# Designing a minibinder for citrate lyase acyl carrier protein

The target is bacterial citrate lyase acyl carrier protein.

Target sequence: MKIAHPAFAGTLESSDLQVRIEPNNDGGIELVLDSTVEQQFGHAIRQVVLHTLDAMQVRDALVTIEDKGALDCVIRARVQAAVMRACDVQNIEWSQLS

Starting binder sequence: MKKEDAEFYLKKYKNDFRREGISSEKALEKVREAAFDIFDEFEDDDDFSREELEELFNRIFGR

In silico complex, binder last:
């Protein structure tokens, strides 16, 4: 999927995260993470985000995340929502979102 | 969005949630909000109502 414009998903509430995704004209994935649990779980959070983007075939994006201790499944869902908004997708192959 | 597709997504999502081993009410509330955020993008094409979606979520997540 190709990121066409900036988009957001999520909240800054406890156990949630806010995802901003936008085009990256320099190419590749650039991920900026600010998490209240970064010291213990920063690597795991980054892996969930990168794997979610790869599963959606996102090749180029600037992703900014503020995490307040979200579960991995919540991280995945918020990244998926942000990507869908940024691509203006009308048809999703739902069986492939995992 | 077709009801079958929403059910498929929610069942996979519930399995992911269960594997994390956390059952706090706050965590479950965020799981619900995040899933519904996705479904809101396709609301105009739904073959089911919002009430049916909420019932489906509650059934799958055991509420």
């Amino acid at each position: 999927m190709k990121i066409a414009h900036p988009a957001f998903a999520g909240t800054l509430e406890s156990s949630d995260l806010q995802v901003r995704i936008e085009p990256n004209n320099d190419g590749g994935i650039e991920l900026v993470l600010d998490s209240t649990v970064e010291q213990q779980f920063g690597h795991a959070i980054r892996q969930v985000v990168l794997h979610t983007l790869d599963a959606m075939q996102v090749r180029d994006a600037l992703v900014t995340i503020e995490d307040k201790g979200a579960l991995d499944c919540v991280i995945r869902a918020r990244v998926q929502a942000a990507v869908m908004r940024a691509c203006d997708v009308q048809n999703i192959e739902w069986s492939q979102l995992s | 969005m077709k009801k079958e597709d929403a059910e498929f997504y929610l069942k996979k999502y519930k399995n992911d949630f269960r594997r994390e081993g956390i059952s706090s009410e706050k965590a479950l509330e965020k799981v619900r909000e995040a899933a519904f955020d996705i479904f809101d993008e396709f609301e105009d094409d739904d073959d089911f109502s919002r009430e049916e979606l909420e019932e489906l979520f509650n059934r799958i997540f055991g509420r």

All structures and binding outcomes here are computed predictions, not measurements.

## Mutant 1: K26->E and I38->V

Q: In the binder's second helix, K26 rests against target S14, and I38 against target A77, A81, M84 and W94. Would one expect K26->E with I38->V to bind less well than the starting design?

A: No, better binding is predicted, and this becomes the running best. V38 keeps the hydrophobic contacts except A81, E26 has no lasting partner, and binder D40 gains a salt bridge to target R85. The smaller valine may let the helix settle, but neither change is tested alone.

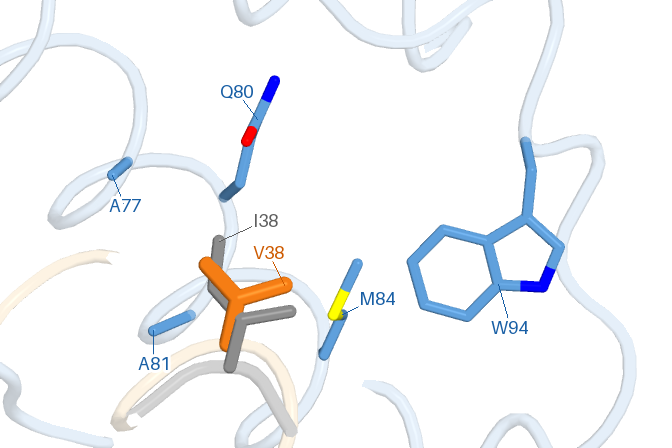
I38->V near target A77, A81, M84 and W94, with the old side chain gray, the new one orange and target residues blue. The close-ups each come from a single predicted structure, whose polar contacts are dashed; the text goes by what most predictions agree on, which may be fewer bonds.

## Mutant 2: E33->D

Q: Binder E33, in the second helix, lies near the like charges of target E13 and D16. Should I expect E33->D to leave binding intact or alter it?

A: Predicted binding stays about the same, so the running best stands. The shorter D33 only grazes target R78, and binder K30 loses its salt bridge to target D16. Reduced repulsion may offset that loss.

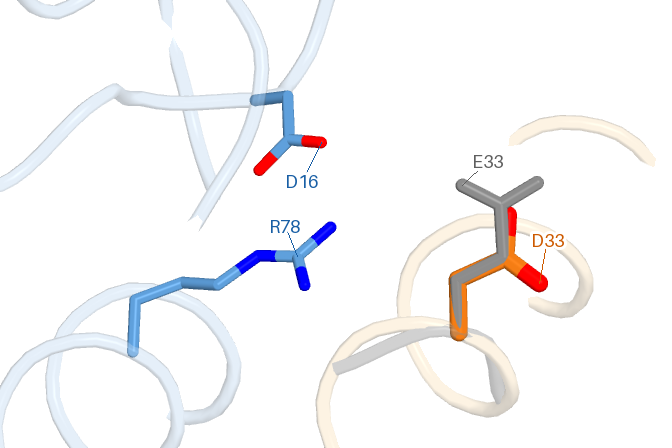
E33->D with target D16 and R78.

## Mutant 3: Y13->F and D16->Y

Q: In the binder's first helix, Y13 lies against target C73 and A77, while D16 forms a salt bridge with target R76. Is Y13->F with D16->Y a predicted gain, a loss or neutral?

A: A predicted gain, and both changes carry forward. F13 keeps the same partners without the hydroxyl, while Y16 trades the salt bridge for contact with target L71, D72 and C73. Covering that patch with a ring plausibly helps, though the two changes cannot be separated.

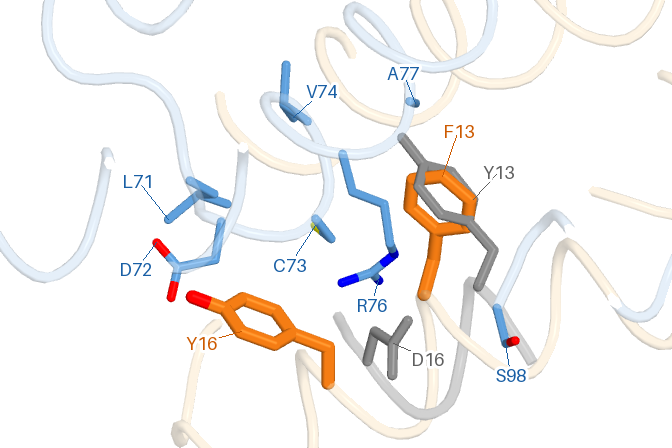
Y13->F and D16->Y with target L71, D72, C73, R76 and A77.

## Mutant 4: D37->E

Q: Binder D37, in the second helix, forms salt bridges with target R78 and R85. Tell me plainly: does D37->E help or harm predicted binding?

A: It helps in the prediction, and E37 joins the running best. It keeps both salt bridges, adds a hydrogen bond to the backbone of target G10, and lies against target A9 and A81. The extra methylene probably lets the same charge reach more partners.

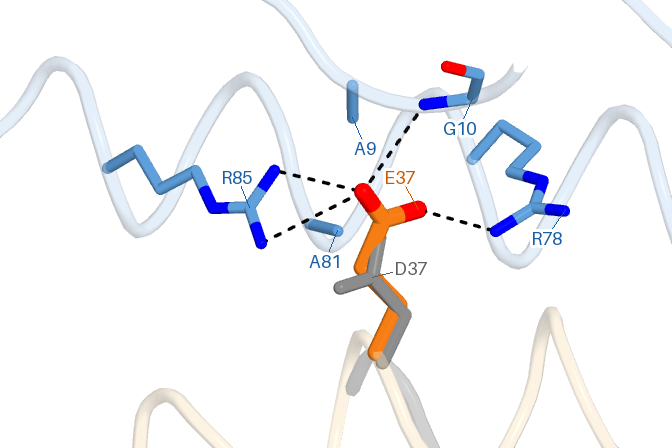
D37->E with target A9, G10, R78, A81 and R85.

## Mutant 5: Y16->K

Q: Binder Y16 covers target D72 and C73. Assess whether Y16->K damages predicted binding.

A: It does. Predicted binding suffers badly, and Y16 stays. K16 lies against target R76 instead of pairing with the acidic D72. Losing the ring and bringing positive charges together probably both cost something.

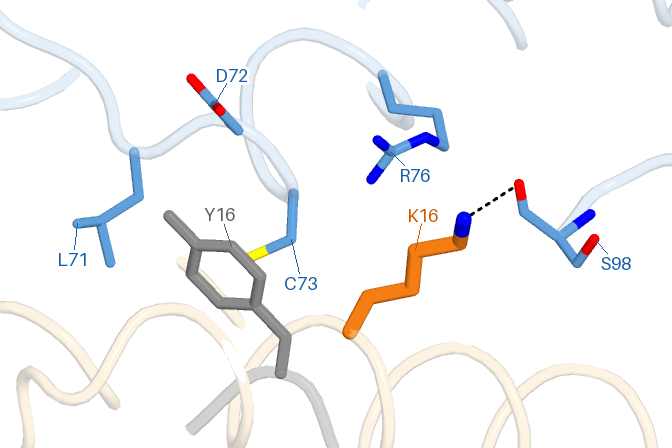
Y16->K with target L71, D72, C73 and R76.

## Mutant 6: A34->E and E41->D

Q: In the binder's second helix, A34 sits against target R78, while E41 touches target M84 and forms a salt bridge with R85. Is A34->E with E41->D predicted to bind less well than the running best?

A: Yes, far weaker binding is predicted, and the mutant is dropped. The binder cannot be placed reliably, so its new contacts are unknown. Glutamate may be too large for position 34 despite the nearby arginine, but D41 could share the blame.

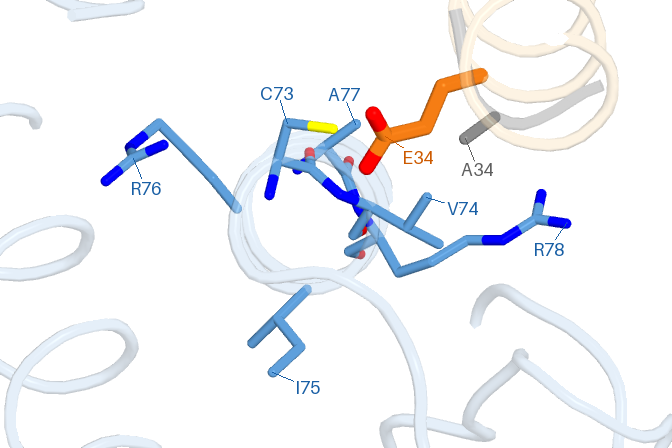
A34->E, overlaid on the earlier design's pose, with target V74, A77 and R78.

## Mutant 7: Y16->L and F17->V

Q: Binder Y16 covers target D72 and C73, and its neighbour F17 brushes target L71 and C73. Should I expect Y16->L with F17->V to preserve binding or alter it?

A: Predicted binding worsens, so neither change is kept. L16 lies against target R76, and V17 touches C73. Both remain hydrophobic, which suggests that shape matters here too, although the loss cannot be assigned to either one.

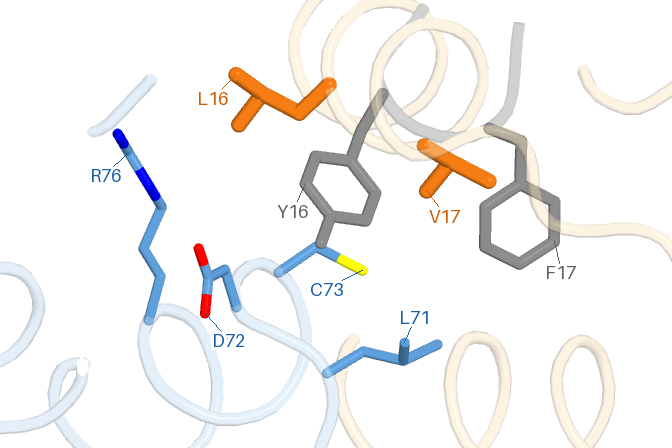
Y16->L and F17->V with target L71, D72, C73 and R76.

## Mutant 8: F13->S and A34->T

Q: Binder F13 contacts target C73 and A77, and binder A34 contacts target R78. Label F13->S with A34->T a predicted gain, a loss or neutral.

A: A large predicted loss, leaving the running best in place. No trustworthy binding arrangement emerges. Serine removes a hydrophobic ring, while threonine adds a branched side chain that suits helices poorly, and either could be responsible.

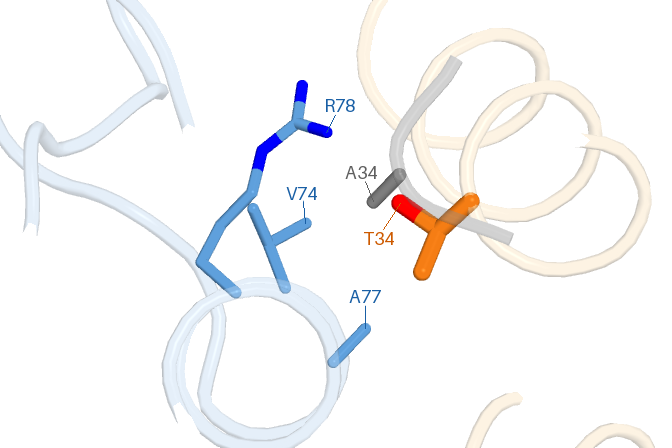
A34->T with target V74, A77 and R78.

## Mutant 9: A34->F

Q: Binder A34 presents just a methyl group to target R78. Does A34->F help or harm predicted binding?

A: It greatly harms predicted binding, so A34 stays. The model cannot dock this mutant with confidence. This lone change suggests that the helix lies too close to the target to admit a ring, and crowding would also fit the glutamate and threonine mutants.

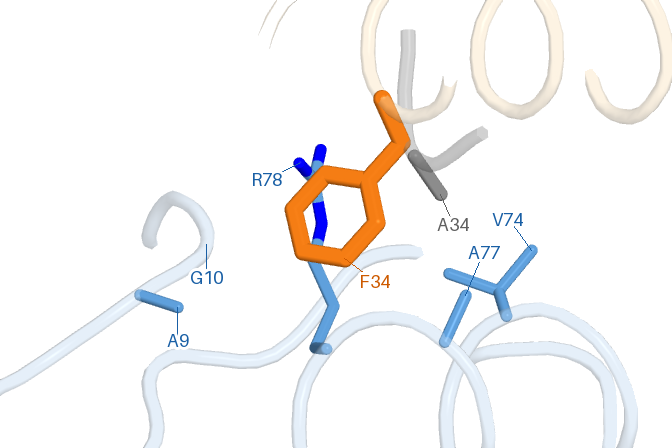
A34->F, overlaid on the earlier design's pose, with target A9, G10, V74, A77 and R78.

## Mutant 10: F17->L

Q: Binder F17, in the first helix, makes only glancing contact with target L71 and C73. Assess whether F17->L damages predicted binding.

A: It doesn't. Predicted binding improves, and L17 enters the running best. It only skims target L71, so direct contacts do not explain the gain. Leucine may fit better among the neighbouring binder side chains.

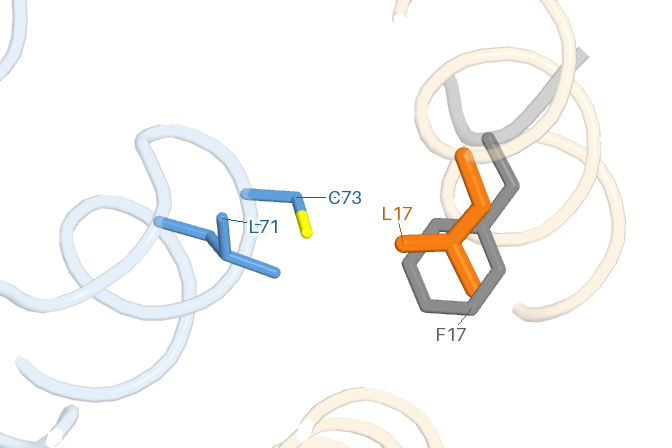
F17->L with target L71 and C73.

## Mutant 11: A27->I

Q: Binder A27, in the second helix, grazes target L71. Would one expect A27->I to bind less well than the running best?

A: Yes, much weaker binding is predicted, and A27 stays. I27 only brushes target S15 and L71, while binder E26 loses its hydrogen bond to S15 and binder K30 also loses contact with it. The branched bulk may nudge this stretch of helix out of position.

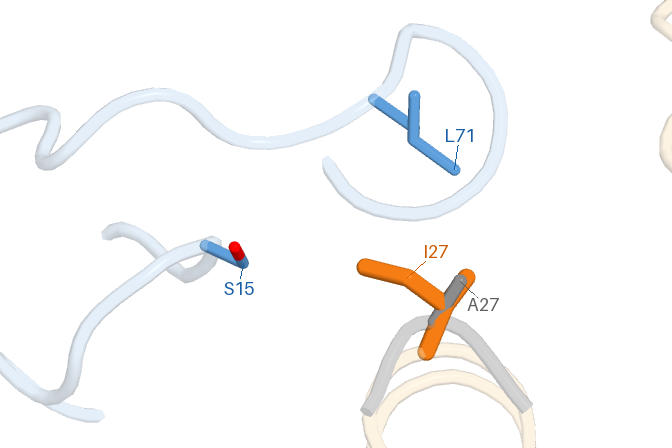
A27->I with target S15 and L71.

## Mutant 12: A27->S

Q: Binder A27 has only that faint contact with target L71. Should I expect A27->S to leave binding intact or alter it?

A: Predicted binding is left essentially intact, and the running best stands. S27 grazes L71 as alanine does, and binder K30 comes near the like charge of target R78. Set beside isoleucine, this suggests that size matters more than polarity here.

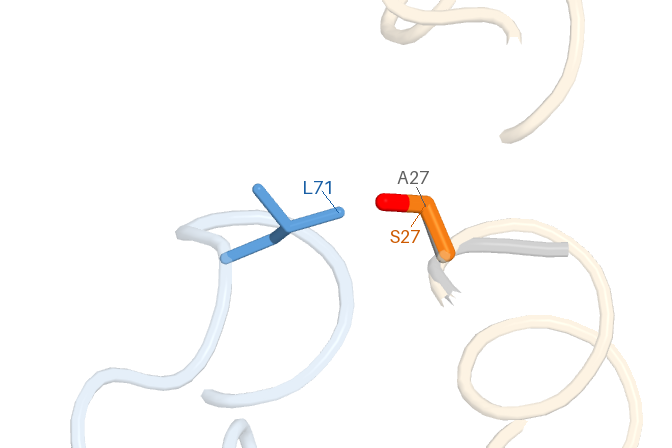
A27->S with target L71.

## Mutant 13: E41->A

Q: Binder E41 lies against target M84 and forms a salt bridge with target R85. Is E41->A a predicted gain, a loss or neutral?

A: Neutral in the prediction, so E41 remains. A41 touches target A81, M84 and R85, and its backbone hydrogen-bonds to target Q90. The salt bridge seems dispensable, perhaps because these contacts compensate and binder E37 already pairs with R85.

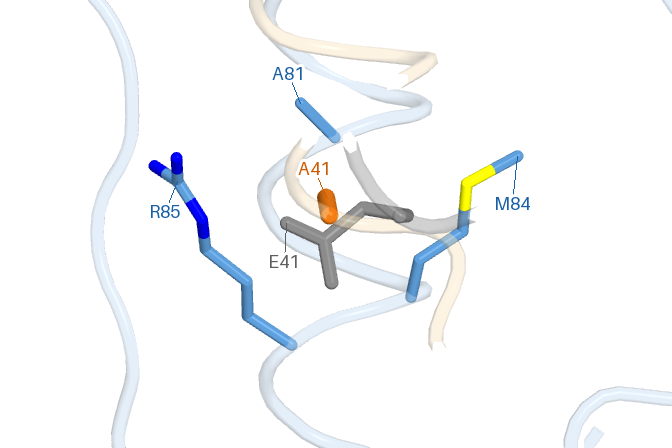
E41->A with target A81, M84 and R85.

## Mutant 14: E33->H

Q: Binder E33 now forms a salt bridge with target R78 while lying near the acidic target E13 and D16. Does E33->H help or harm predicted binding?

A: Neither, really. Predicted binding is similar, and E33 stays. H33 makes slight contact with R78, while binder K30 swaps its salt bridge to target D16 for a hydrogen bond to the backbone of target S14. Attraction and repulsion may roughly cancel at position 33.

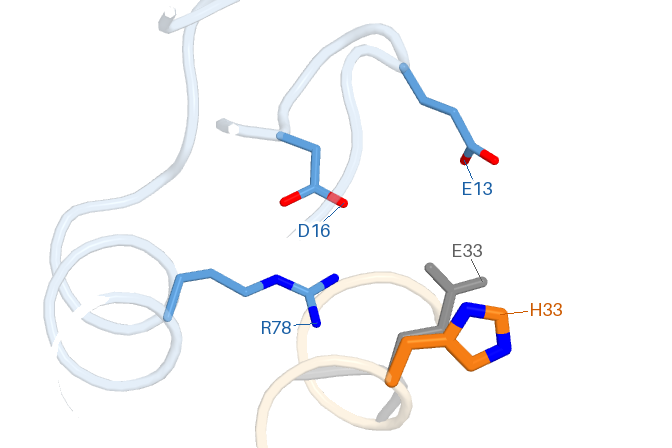
E33->H with target E13, D16 and R78.

## Mutant 15: Y16->F

Q: In the running best, binder Y16 covers target L71, D72 and C73. Assess whether Y16->F damages predicted binding.

A: It doesn't. Predicted binding is stable, and the running best keeps Y16. F16 covers the same residues, implying that the ring does the work and the hydroxyl adds little.

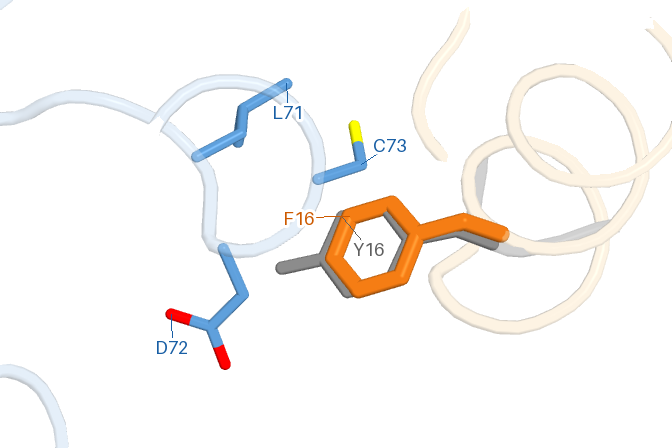
Y16->F with target L71, D72 and C73.

## Mutant 16: Y16->A and K30->Q

Q: Binder Y16 covers target L71, D72 and C73. Binder K30, in the second helix, touches target S15 and forms salt bridges with target E13 and D16. Is Y16->A with K30->Q expected to bind less well than the running best?

A: Yes, weaker binding is predicted, and both changes are discarded. A16 reaches only C73. Q30 still touches target S15 and D16, but a hydrogen bond to E13 replaces the salt bridges. The missing ring, the missing charge or both could explain the loss.

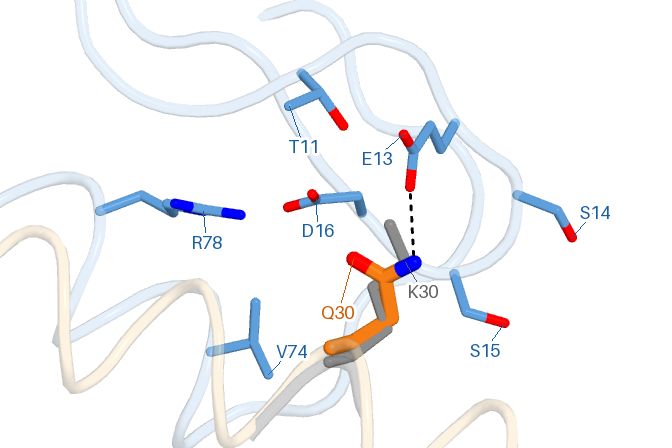
K30->Q with target E13, S14, S15 and D16.

## Mutant 17: L17->A

Q: Binder L17 only skims target L71. Should I expect L17->A to preserve binding or alter it?

A: Predicted binding becomes far worse, so L17 stays. A17 grazes target C73, and binder Y16 leaves target L71, D72 and C73 for R76 and the backbone of S98. Leucine probably matters indirectly, by holding the neighbouring ring in place.

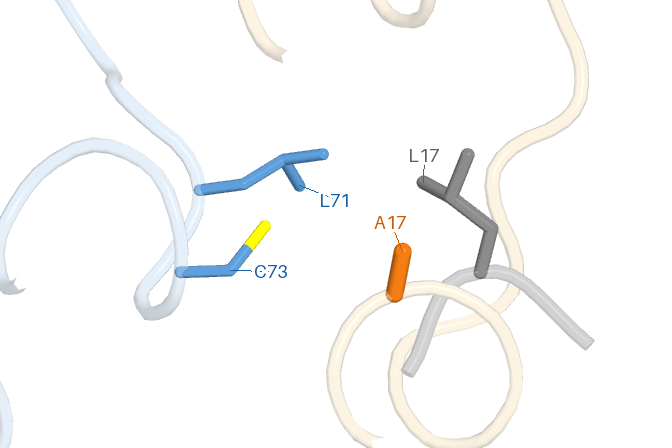
L17->A with target L71 and C73.

## The resulting design

The overall best is mutant 10, which carries Y13->F, D16->Y, F17->L, K26->E, D37->E and I38->V. It is predicted to bind far better than the starting design, with a confidently modelled interface.

Final binder sequence: MKKEDAEFYLKKFKNYLRREGISSEEALEKVREAAFEVFDEFEDDDDFSREELEELFNRIFGR

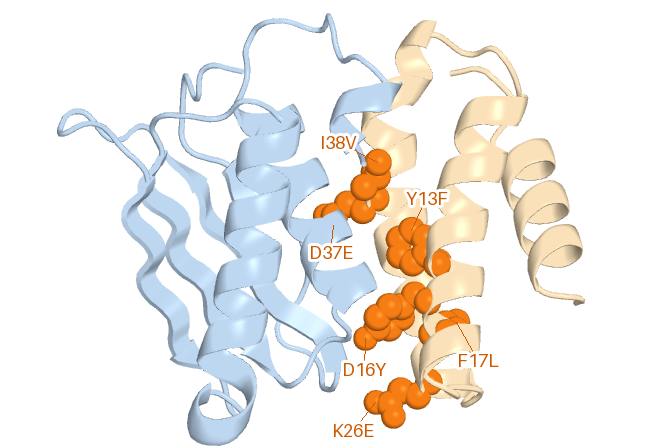
The final complex, with the target pale blue, the binder pale orange and side chains that differ from the start as orange spheres.

## What this target wants from a binder

On the binder's first helix, the predictions favor an aromatic ring at position 16, tyrosine or phenylalanine, over target L71, D72 and C73. Leucine beside it at 17 fares better than phenylalanine or alanine. F13 covers target C73 and A77, though its contribution is never isolated.

On the second helix, they favor glutamate at 37, long enough to reach the backbone of target G10 while pairing with R78 and R85. Small residues suit the apparently tight positions: alanine at 34, and alanine or serine at 27. Binder K30 complements target E13 and D16, and binder V38, F39 and F42 cover the hydrophobic surface around target M84 and W94, though none is varied alone. Position 33 tolerates aspartate or histidine, and 41 tolerates alanine.

The predictions argue against bulk at binder positions 27 and 34, lysine at 16 beside target R76, and shrinking 17 to alanine, however little that position touches the target.